# Fitting a minibinder to a tetratricopeptide repeat protein

The surface we are looking at today is a mostly helical, leucine-rich face of a tetratricopeptide repeat-containing protein from Actinomycetes. A 64-residue minibinder covered it. Every structure and binding change I describe was predicted by a computational model, and none was observed.

Here is the target: MLTPEFKSGTSSDEGRTLLPSLAAQLTGDPDTARDGFERVFKARKGTHSGDVADVLLGNLLIQSGDPAAALEPLSYTRGRCDGTFAGYAAHLEWHVLIGQDEKERASKVLQ

And here is the starting binder: LTKKQRLILKSLKILMRENGIEVDDDEEEDVDDADVAAMAAAIKKKNPRFLHFVIRLFAAAFSN

Structure prediction before any mutation:
Amino acid sequence: MLTPEFKSGTSSDEGRTLLPSLAAQLTGDPDTARDGFERVFKARKGTHSGDVADVLLGNLLIQSGDPAAALEPLSYTRGRCDGTFAGYAAHLEWHVLIGQDEKERASKVLQ
Amino acid sequence: LTKKQRLILKSLKILMRENGIEVDDDEEEDVDDADVAAMAAAIKKKNPRFLHFVIRLFAAAFSN
């Protein structure tokens, strides 16, 4: 459960709301990290924080053995963003699609 | 947050600042600075690719 101070500060300090979830991931608590990333994504949909949460969620899903579940968040962010940031989402999505032997789809993601 | 999570959180903030990413100064006073420095070094040693990915991702999103 997030502390009251954390909740009251998260709406104006978007980077700060992601760091506790990363700390949970580093302590070997992927379920807490996933919940945190999902919460930030839903609360901040359409913002930089929401997009970062989405990519972090995709990366966590790949590393925790559920890469198929990563496709939806990664595709959403890749379509929403551009430049270097979209490239991070695209490369993770590409990795998943190659693992599924979807070579034609994977090639289109990098275009 | 647990004591271990607060230690890692403070260490992450230091690592982010070292790489030019703005994070708040809201630090935990009950966490020993020597322990934080050791944890930050451990994260860099044990998780270099993850740390690099996170730093670049934040920079791309928030440093515009």
């Amino acid at each position: 459960m997030l502390t009251p101070e954390f909740k009251s500060g998260t709406s104006s300090d978007e980077g700060r709301t992601l760091l506790p979830s990363l700390a949970a991931q580093l302590t070997g608590d992927p379920d807490t990290a996933r919940d945190g990333f999902e919460r930030v994504f839903k609360a901040r949909k359409g913002t930089h924080s929401g997009d970062v949460a989405d990519v972090l969620l995709g990366n966590l899903l790949i590393q925790s053995g559920d890469p198929a579940a990563a496709l939806e968040p990664l595709s959403y962010t890749r379509g929403r963003c551009d430049g270097t940031f979209a490239g991070y989402a695209a490369h993770l999505e590409w990795h998943v699609l190659i693992g599924q032997d979807e070579k034609e789809r994977a090639s289109k993601v990098l275009q | 947050l647990t004591k271990k999570q607060r230690l890692i959180l403070k260490s992450l903030k230091i690592l982010m600042r070292e790489n030019g990413i703005e994070v708040d100064d809201d630090e935990e006073e009950d966490v020993d600075d020597a322990d934080v420095a050791a944890m930050a070094a451990a994260i860099k040693k044990k998780n270099p690719r993850f740390l690099h990915f996170v730093i670049r991702l934040f920079a791309a999103a928030f440093s515009n």

The binder's first helix lay along target L19, P20, A23, L26 and T27. Its third helix ran from target L22 and L26 across V52, V55 and L56 to F85 and Y88. A script chose the mutations, always in the binder, and each candidate was compared with its parent, the best design up to that point.

## 1. R56S

We began in the third helix, where R56 rested against target Y88. After R56S, the modelled complex held together about as before. Serine still touched Y88, so the long, charged side chain seemed dispensable. The starting design remained the parent.

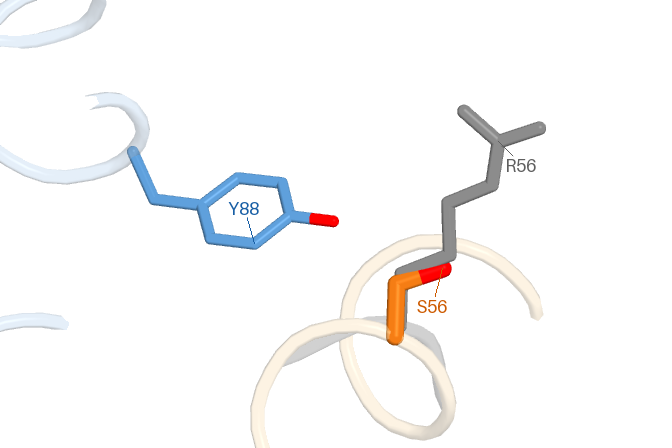
R56S beside target Y88, with the old side chain gray, the new one orange and target residues blue. Here and below, any dashes link polar atoms that lie close in one sampled model; the text goes by what most predictions agree on, which may be fewer bonds.

## 2. D24E

Binder D24, in a loop, only grazed target R16. With D24E, predicted affinity stayed about where it was. The longer glutamate formed a salt bridge with R16, but water competes for such charges, which may explain the lack of benefit. The parent stood.

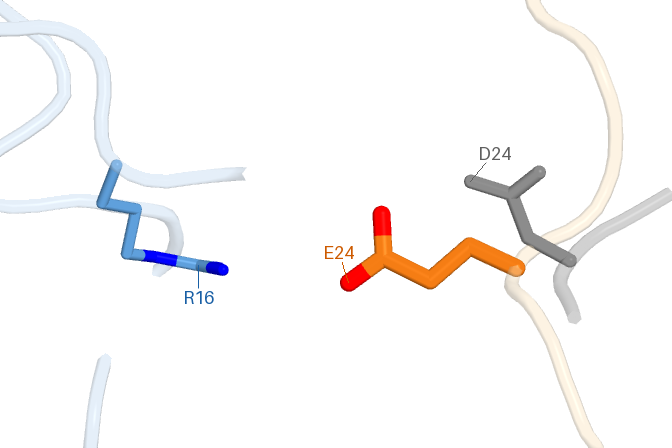
D24E beside target R16.

## 3. I8V

In the first helix, I8 sat against target A23, L26 and T27. Relative to the parent, I8V improved predicted binding. Valine kept the same partners with one carbon fewer, perhaps fitting more comfortably against the target helix. This became the new parent.

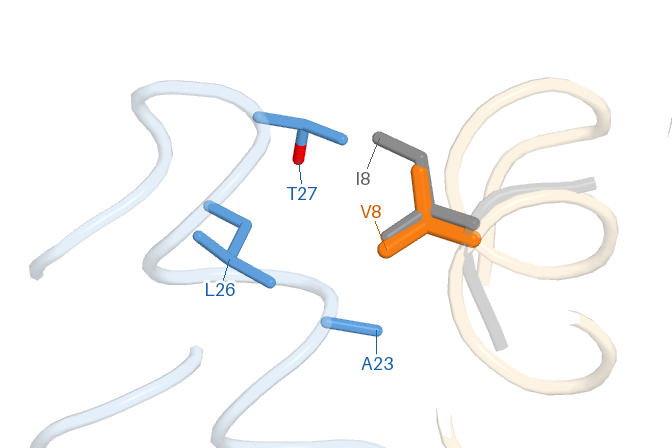
I8V with target A23, L26 and T27.

## 4. K13E and L57F

Binder K13 brushed target L19, while L57 nestled among target V52, V55, L56, F85 and Y88. Owing to K13E and L57F together, the modelled complex weakened greatly. Both new residues kept those partners, but binder F58 lost target V52 and binder A60 lost F85. The ring may have crowded its neighbors, although the charge reversal could also have contributed. Neither was kept.

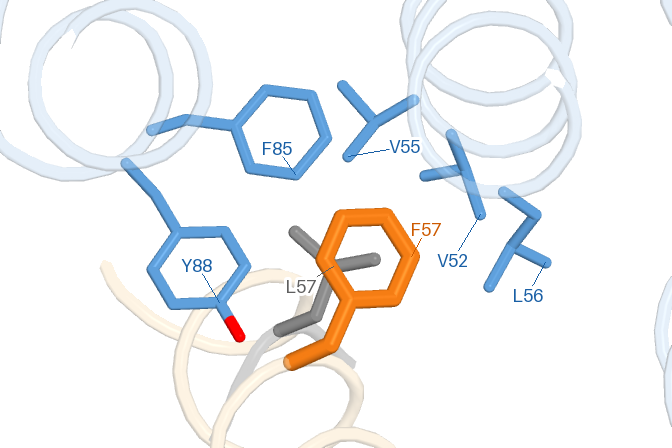
L57F among target V52, V55, L56, F85 and Y88.

## 5. L57N and F58M

Next, L57 left that same hydrophobic pocket to asparagine, and F58, which touched target L18, L19, L22 and V52, became methionine. With both, predicted affinity fell sharply. N57 made a backbone hydrogen bond to target H48 but packed only against F85, and M58 retained just L18 and L19. The binder shifted, probably for want of nonpolar anchoring, and the pair was dropped.

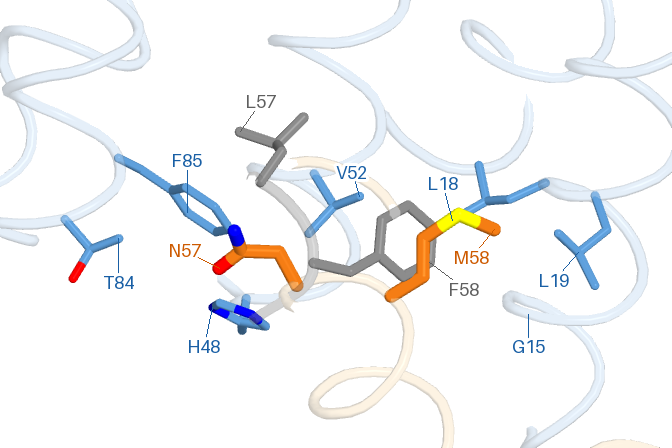
L57N and F58M near target L18, L19, H48, V52 and F85.

## 6. I43F

In the second helix, I43 scarcely reached target L26. Against the parent, I43F made predicted binding deteriorate. The ring did pack against L26, but binder Q5 lost its contact with target A24 and its hydrogen bond to D29. The added bulk may have nudged the first helix. The parent stayed.

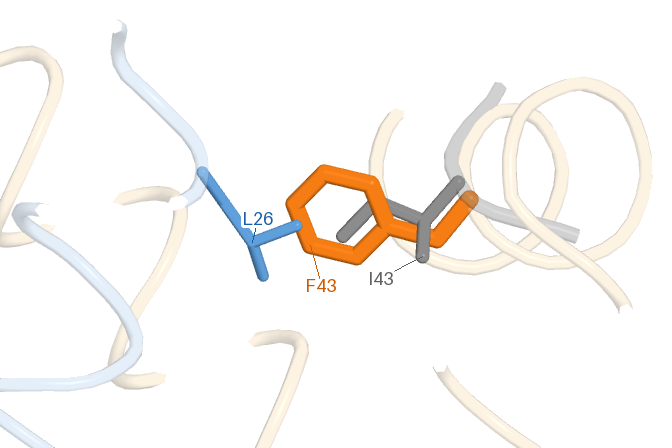
I43F beside target L26.

## 7. E22T and N47M

Both positions lay in binder loops: E22 had no lasting target partner, and N47 touched target L26. Owing to E22T and N47M, the predicted complex weakened. T22 remained unengaged and M47 still met L26, so the contacts did not explain the loss. Both were set aside.

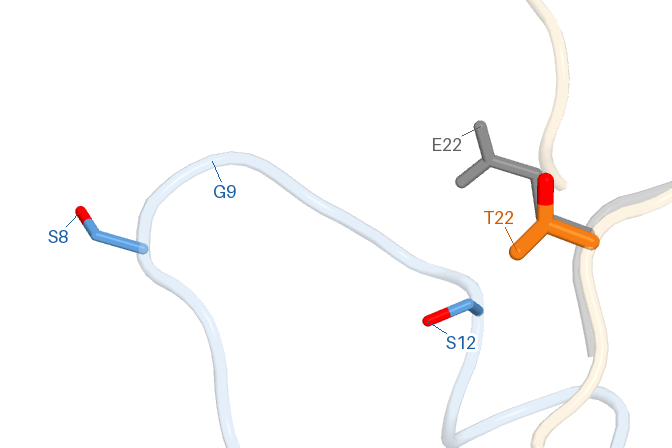
E22T near target S8, G9 and S12.

## 8. L57W

Here L57, in its pocket between target V52, V55, L56, F85 and Y88, changed alone. With L57W, computed affinity dropped steeply. Tryptophan kept F85 and Y88 but lost the aliphatic partners, which suggests it was too large to settle in. Leucine stayed.

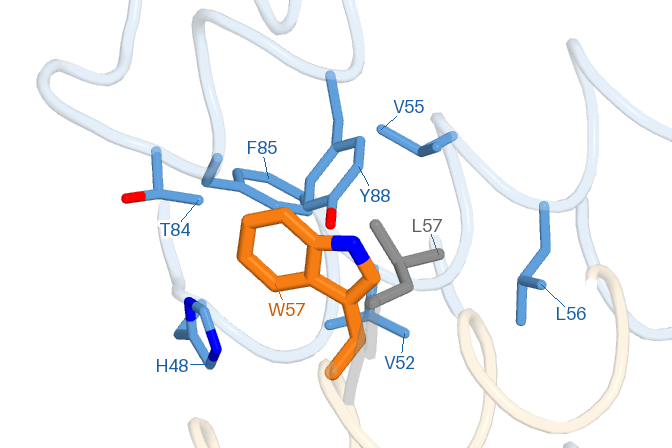
L57W with target V52, V55, L56, F85 and Y88.

## 9. F58L

Next door, binder F58 spanned target L18, L19, L22 and V52. Compared with the parent, F58L bound less well in the prediction. Leucine managed only a glancing touch on V52. Being hydrophobic was apparently insufficient without the ring's reach, and phenylalanine was retained.

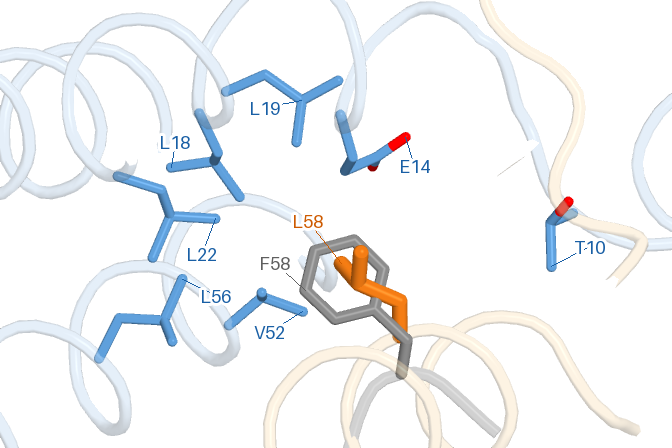
F58L with target L18, L19, L22 and V52.

## 10. L1M and F62H

Now to the binder's ends, where L1 touched target P20 and F62 lay against target E14, H48, S49 and V52. Owing to L1M and F62H, the modelled complex strengthened. M1 kept P20, while H62 packed against target S11 and hydrogen-bonded to E14. Histidine may have suited this polar rim, but neither mutation can take the credit alone. Both entered the parent.

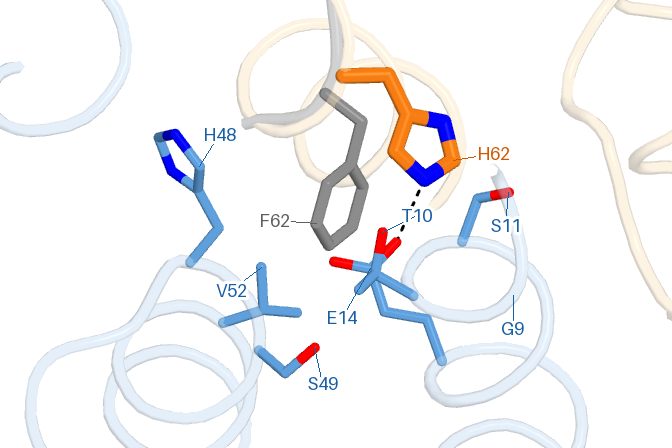
F62H near target S11, E14, H48, S49 and V52.

## 11. F53W

In the third helix, F53 leaned on target V55 and N59. With F53W, predicted affinity hardly moved. Tryptophan additionally reached target L56, Y88 and L92, while binder F50 lost target Q25. There was apparently room for a larger ring but no net reward, so the parent stood.

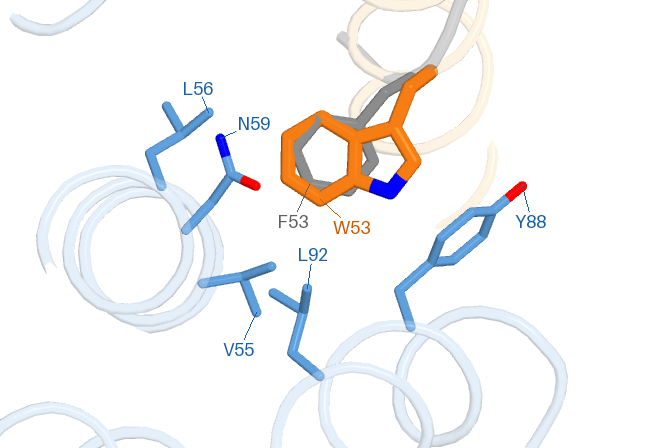
F53W with target V55, L56, N59, Y88 and L92.

## 12. K13Y and V54W

Binder K13 skimmed target L19, and V54 sat against target L22. Relative to the parent, K13Y with V54W made predicted binding far poorer. Y13 packed against L19 and W54 kept L22, but binder contacts with target R16, Q25 and D29 disappeared. Tryptophan may have been too bulky mid-interface, though it was not tested alone. Both were discarded.

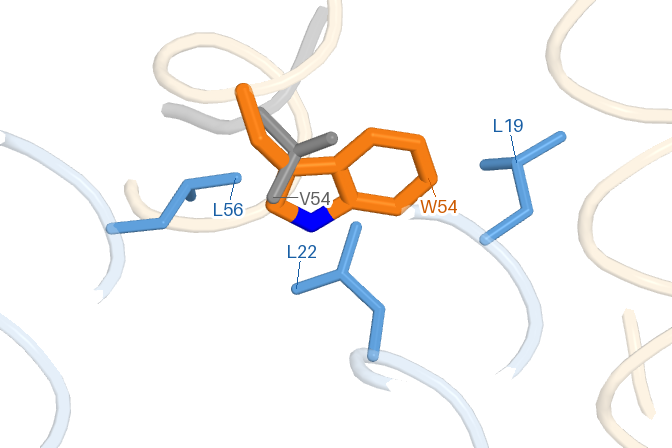
V54W with target L19, L22 and L56.

## 13. L9V

Back in the first helix, L9 touched target L19 and P20. Owing to L9V, the predicted complex grew stronger. Valine kept only L19, which binder K13 now also packed against. Several other contacts went, including binder Q5's hydrogen bond to target D29, so that bond was evidently not essential. Perhaps the smaller side chain let the helix settle better. V9 was carried forward.

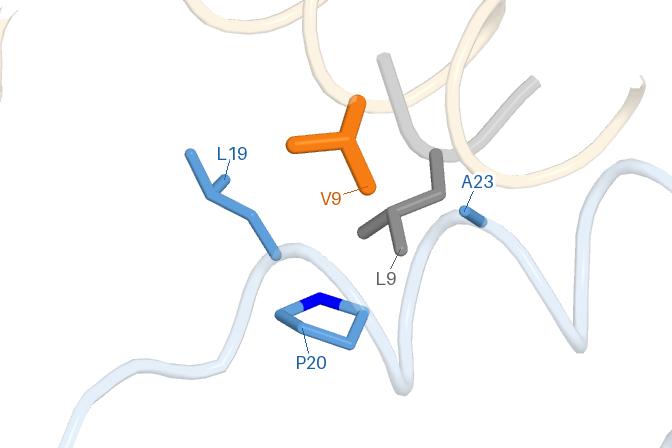
L9V with target L19, P20 and A23.

## 14. E27D

The binder's loop residue E27 made no consistent contact with the target. With E27D, modelled affinity remained about level. Aspartate kept the charge and likewise found no partner, so there was probably little to change. The parent was retained.

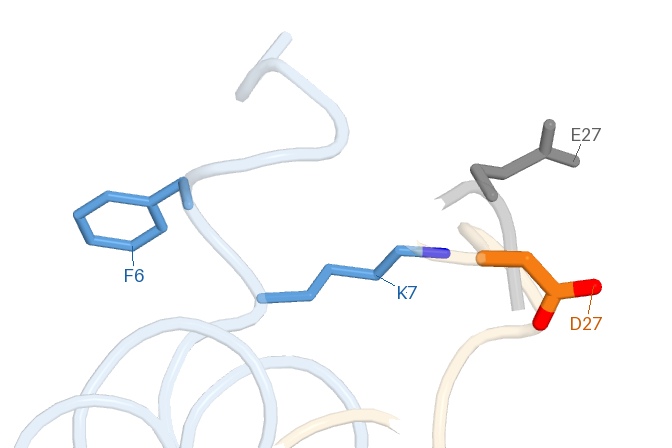
E27D near target F6 and K7.

## 15. F53Y

We returned to binder F53, against target V55 and N59. Measured against the parent's prediction, F53Y was expected to bind less well. Tyrosine kept those partners and added target L92. Since tryptophan had been tolerated, size was an unlikely cause; the hydroxyl may have been poorly accommodated in nonpolar surroundings. Phenylalanine stayed.

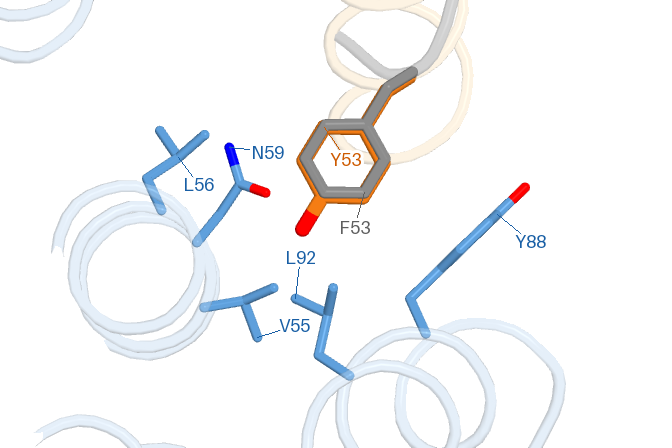
F53Y with target V55, L56, N59, Y88 and L92.

## 16. F50L and V54I

Binder F50 covered target L22, Q25 and L26, and V54 shared L22. Owing to F50L and V54I, the modelled complex weakened severely. The binder moved, neither new residue held a steady contact, and binder L57 lost target V52 and Y88. This patch seemed to demand particular shapes, though the two effects could not be separated. The pair was rejected.

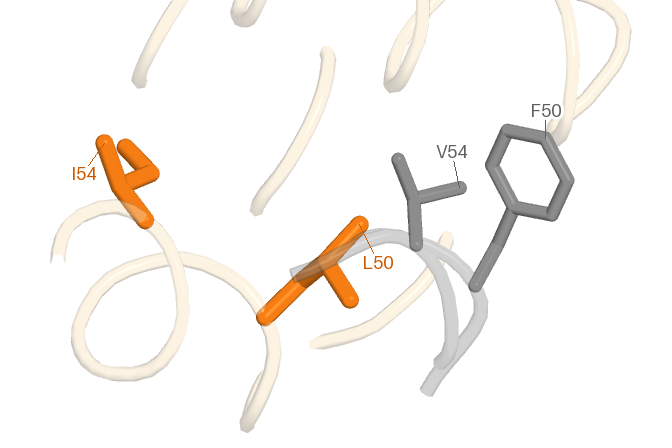
F50L and V54I, with the old binder laid onto the new pose and no target residue close enough to draw.

## 17. L57W

This mutation came up again in the updated parent, where L57 still contacted target V52, V55, L56, F85 and Y88. With L57W, predicted affinity again plunged. Tryptophan kept V55 as well as F85 and Y88 this time, but still missed V52 and L56. The pocket again seemed too small, and leucine remained.

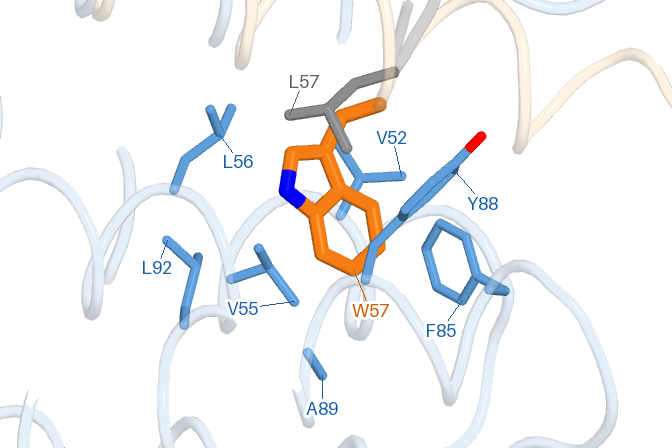
L57W among target V52, V55, L56, F85 and Y88.

## 18. F50K

Then binder F50, lying over target L22, Q25 and L26, changed by itself. Relative to the parent, F50K caused a large loss in predicted binding. Lysine merely brushed Q25 and L26, the binder shifted, and its L57 lost target V52. As with the candidate carrying F50L, removing the ring probably removed an anchor. F50 was kept.

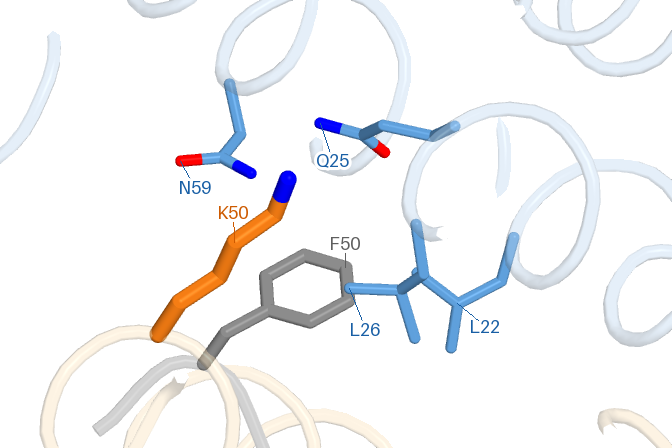
F50K with target L22, Q25, L26 and N59.

## 19. K4M

In the first helix, K4 packed against target T27. Owing to K4M, the computed complex weakened. Methionine hardly reached T27, and binder F58 lost target L19, although binder A60 gained target T84 and Y88. Lysine may have been better suited to this polar edge, and it stayed.

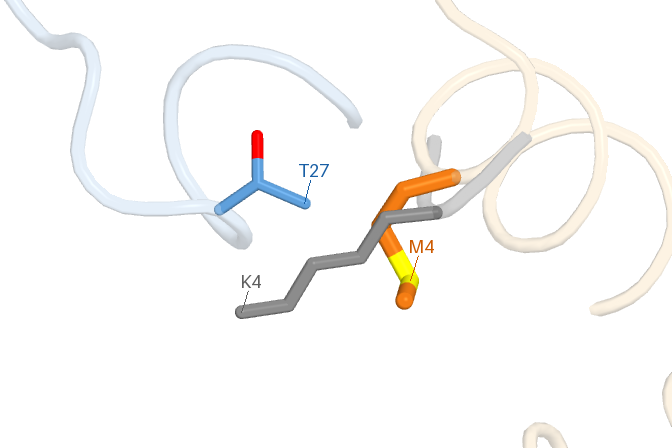
K4M beside target T27.

## What this target wants

The best design was candidate 13, carrying L1M, I8V, L9V and F62H. It had a confidently modelled interface and was predicted to bind far better than the start.

Its sequence was: MTKKQRLVVKSLKILMRENGIEVDDDEEEDVDDADVAAMAAAIKKKNPRFLHFVIRLFAAAHSN

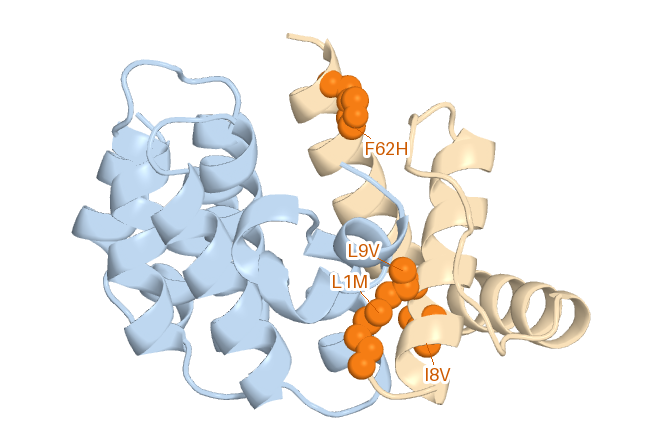
The final complex, with the target pale blue, the binder pale orange and side chains that differ from the start as orange spheres.

So what should you take away? The predictions favored a closely fitted hydrophobic core on the binder's third helix: F50 over target L22, Q25 and L26, L57 in the pocket running from V52 to Y88, and F58 across L18, L19, L22 and V52. Phenylalanine or tryptophan served at binder position 53, while V54 was replaced only in pairs, both predicted to bind far worse.

On the first helix, the predictions favored small valines at positions 8 and 9, facing target A23, L26 and L19, and lysine at position 4 beside T27. H62 was favored together with M1, although its contacts did not persist in the final model.

They argued against removing the rings at binder positions 50 and 58, putting a bulky residue at 57 or 43, or placing tyrosine at 53. Extra contacts, even a salt bridge, did not by themselves raise predicted affinity; the fit of each side chain appeared to matter more.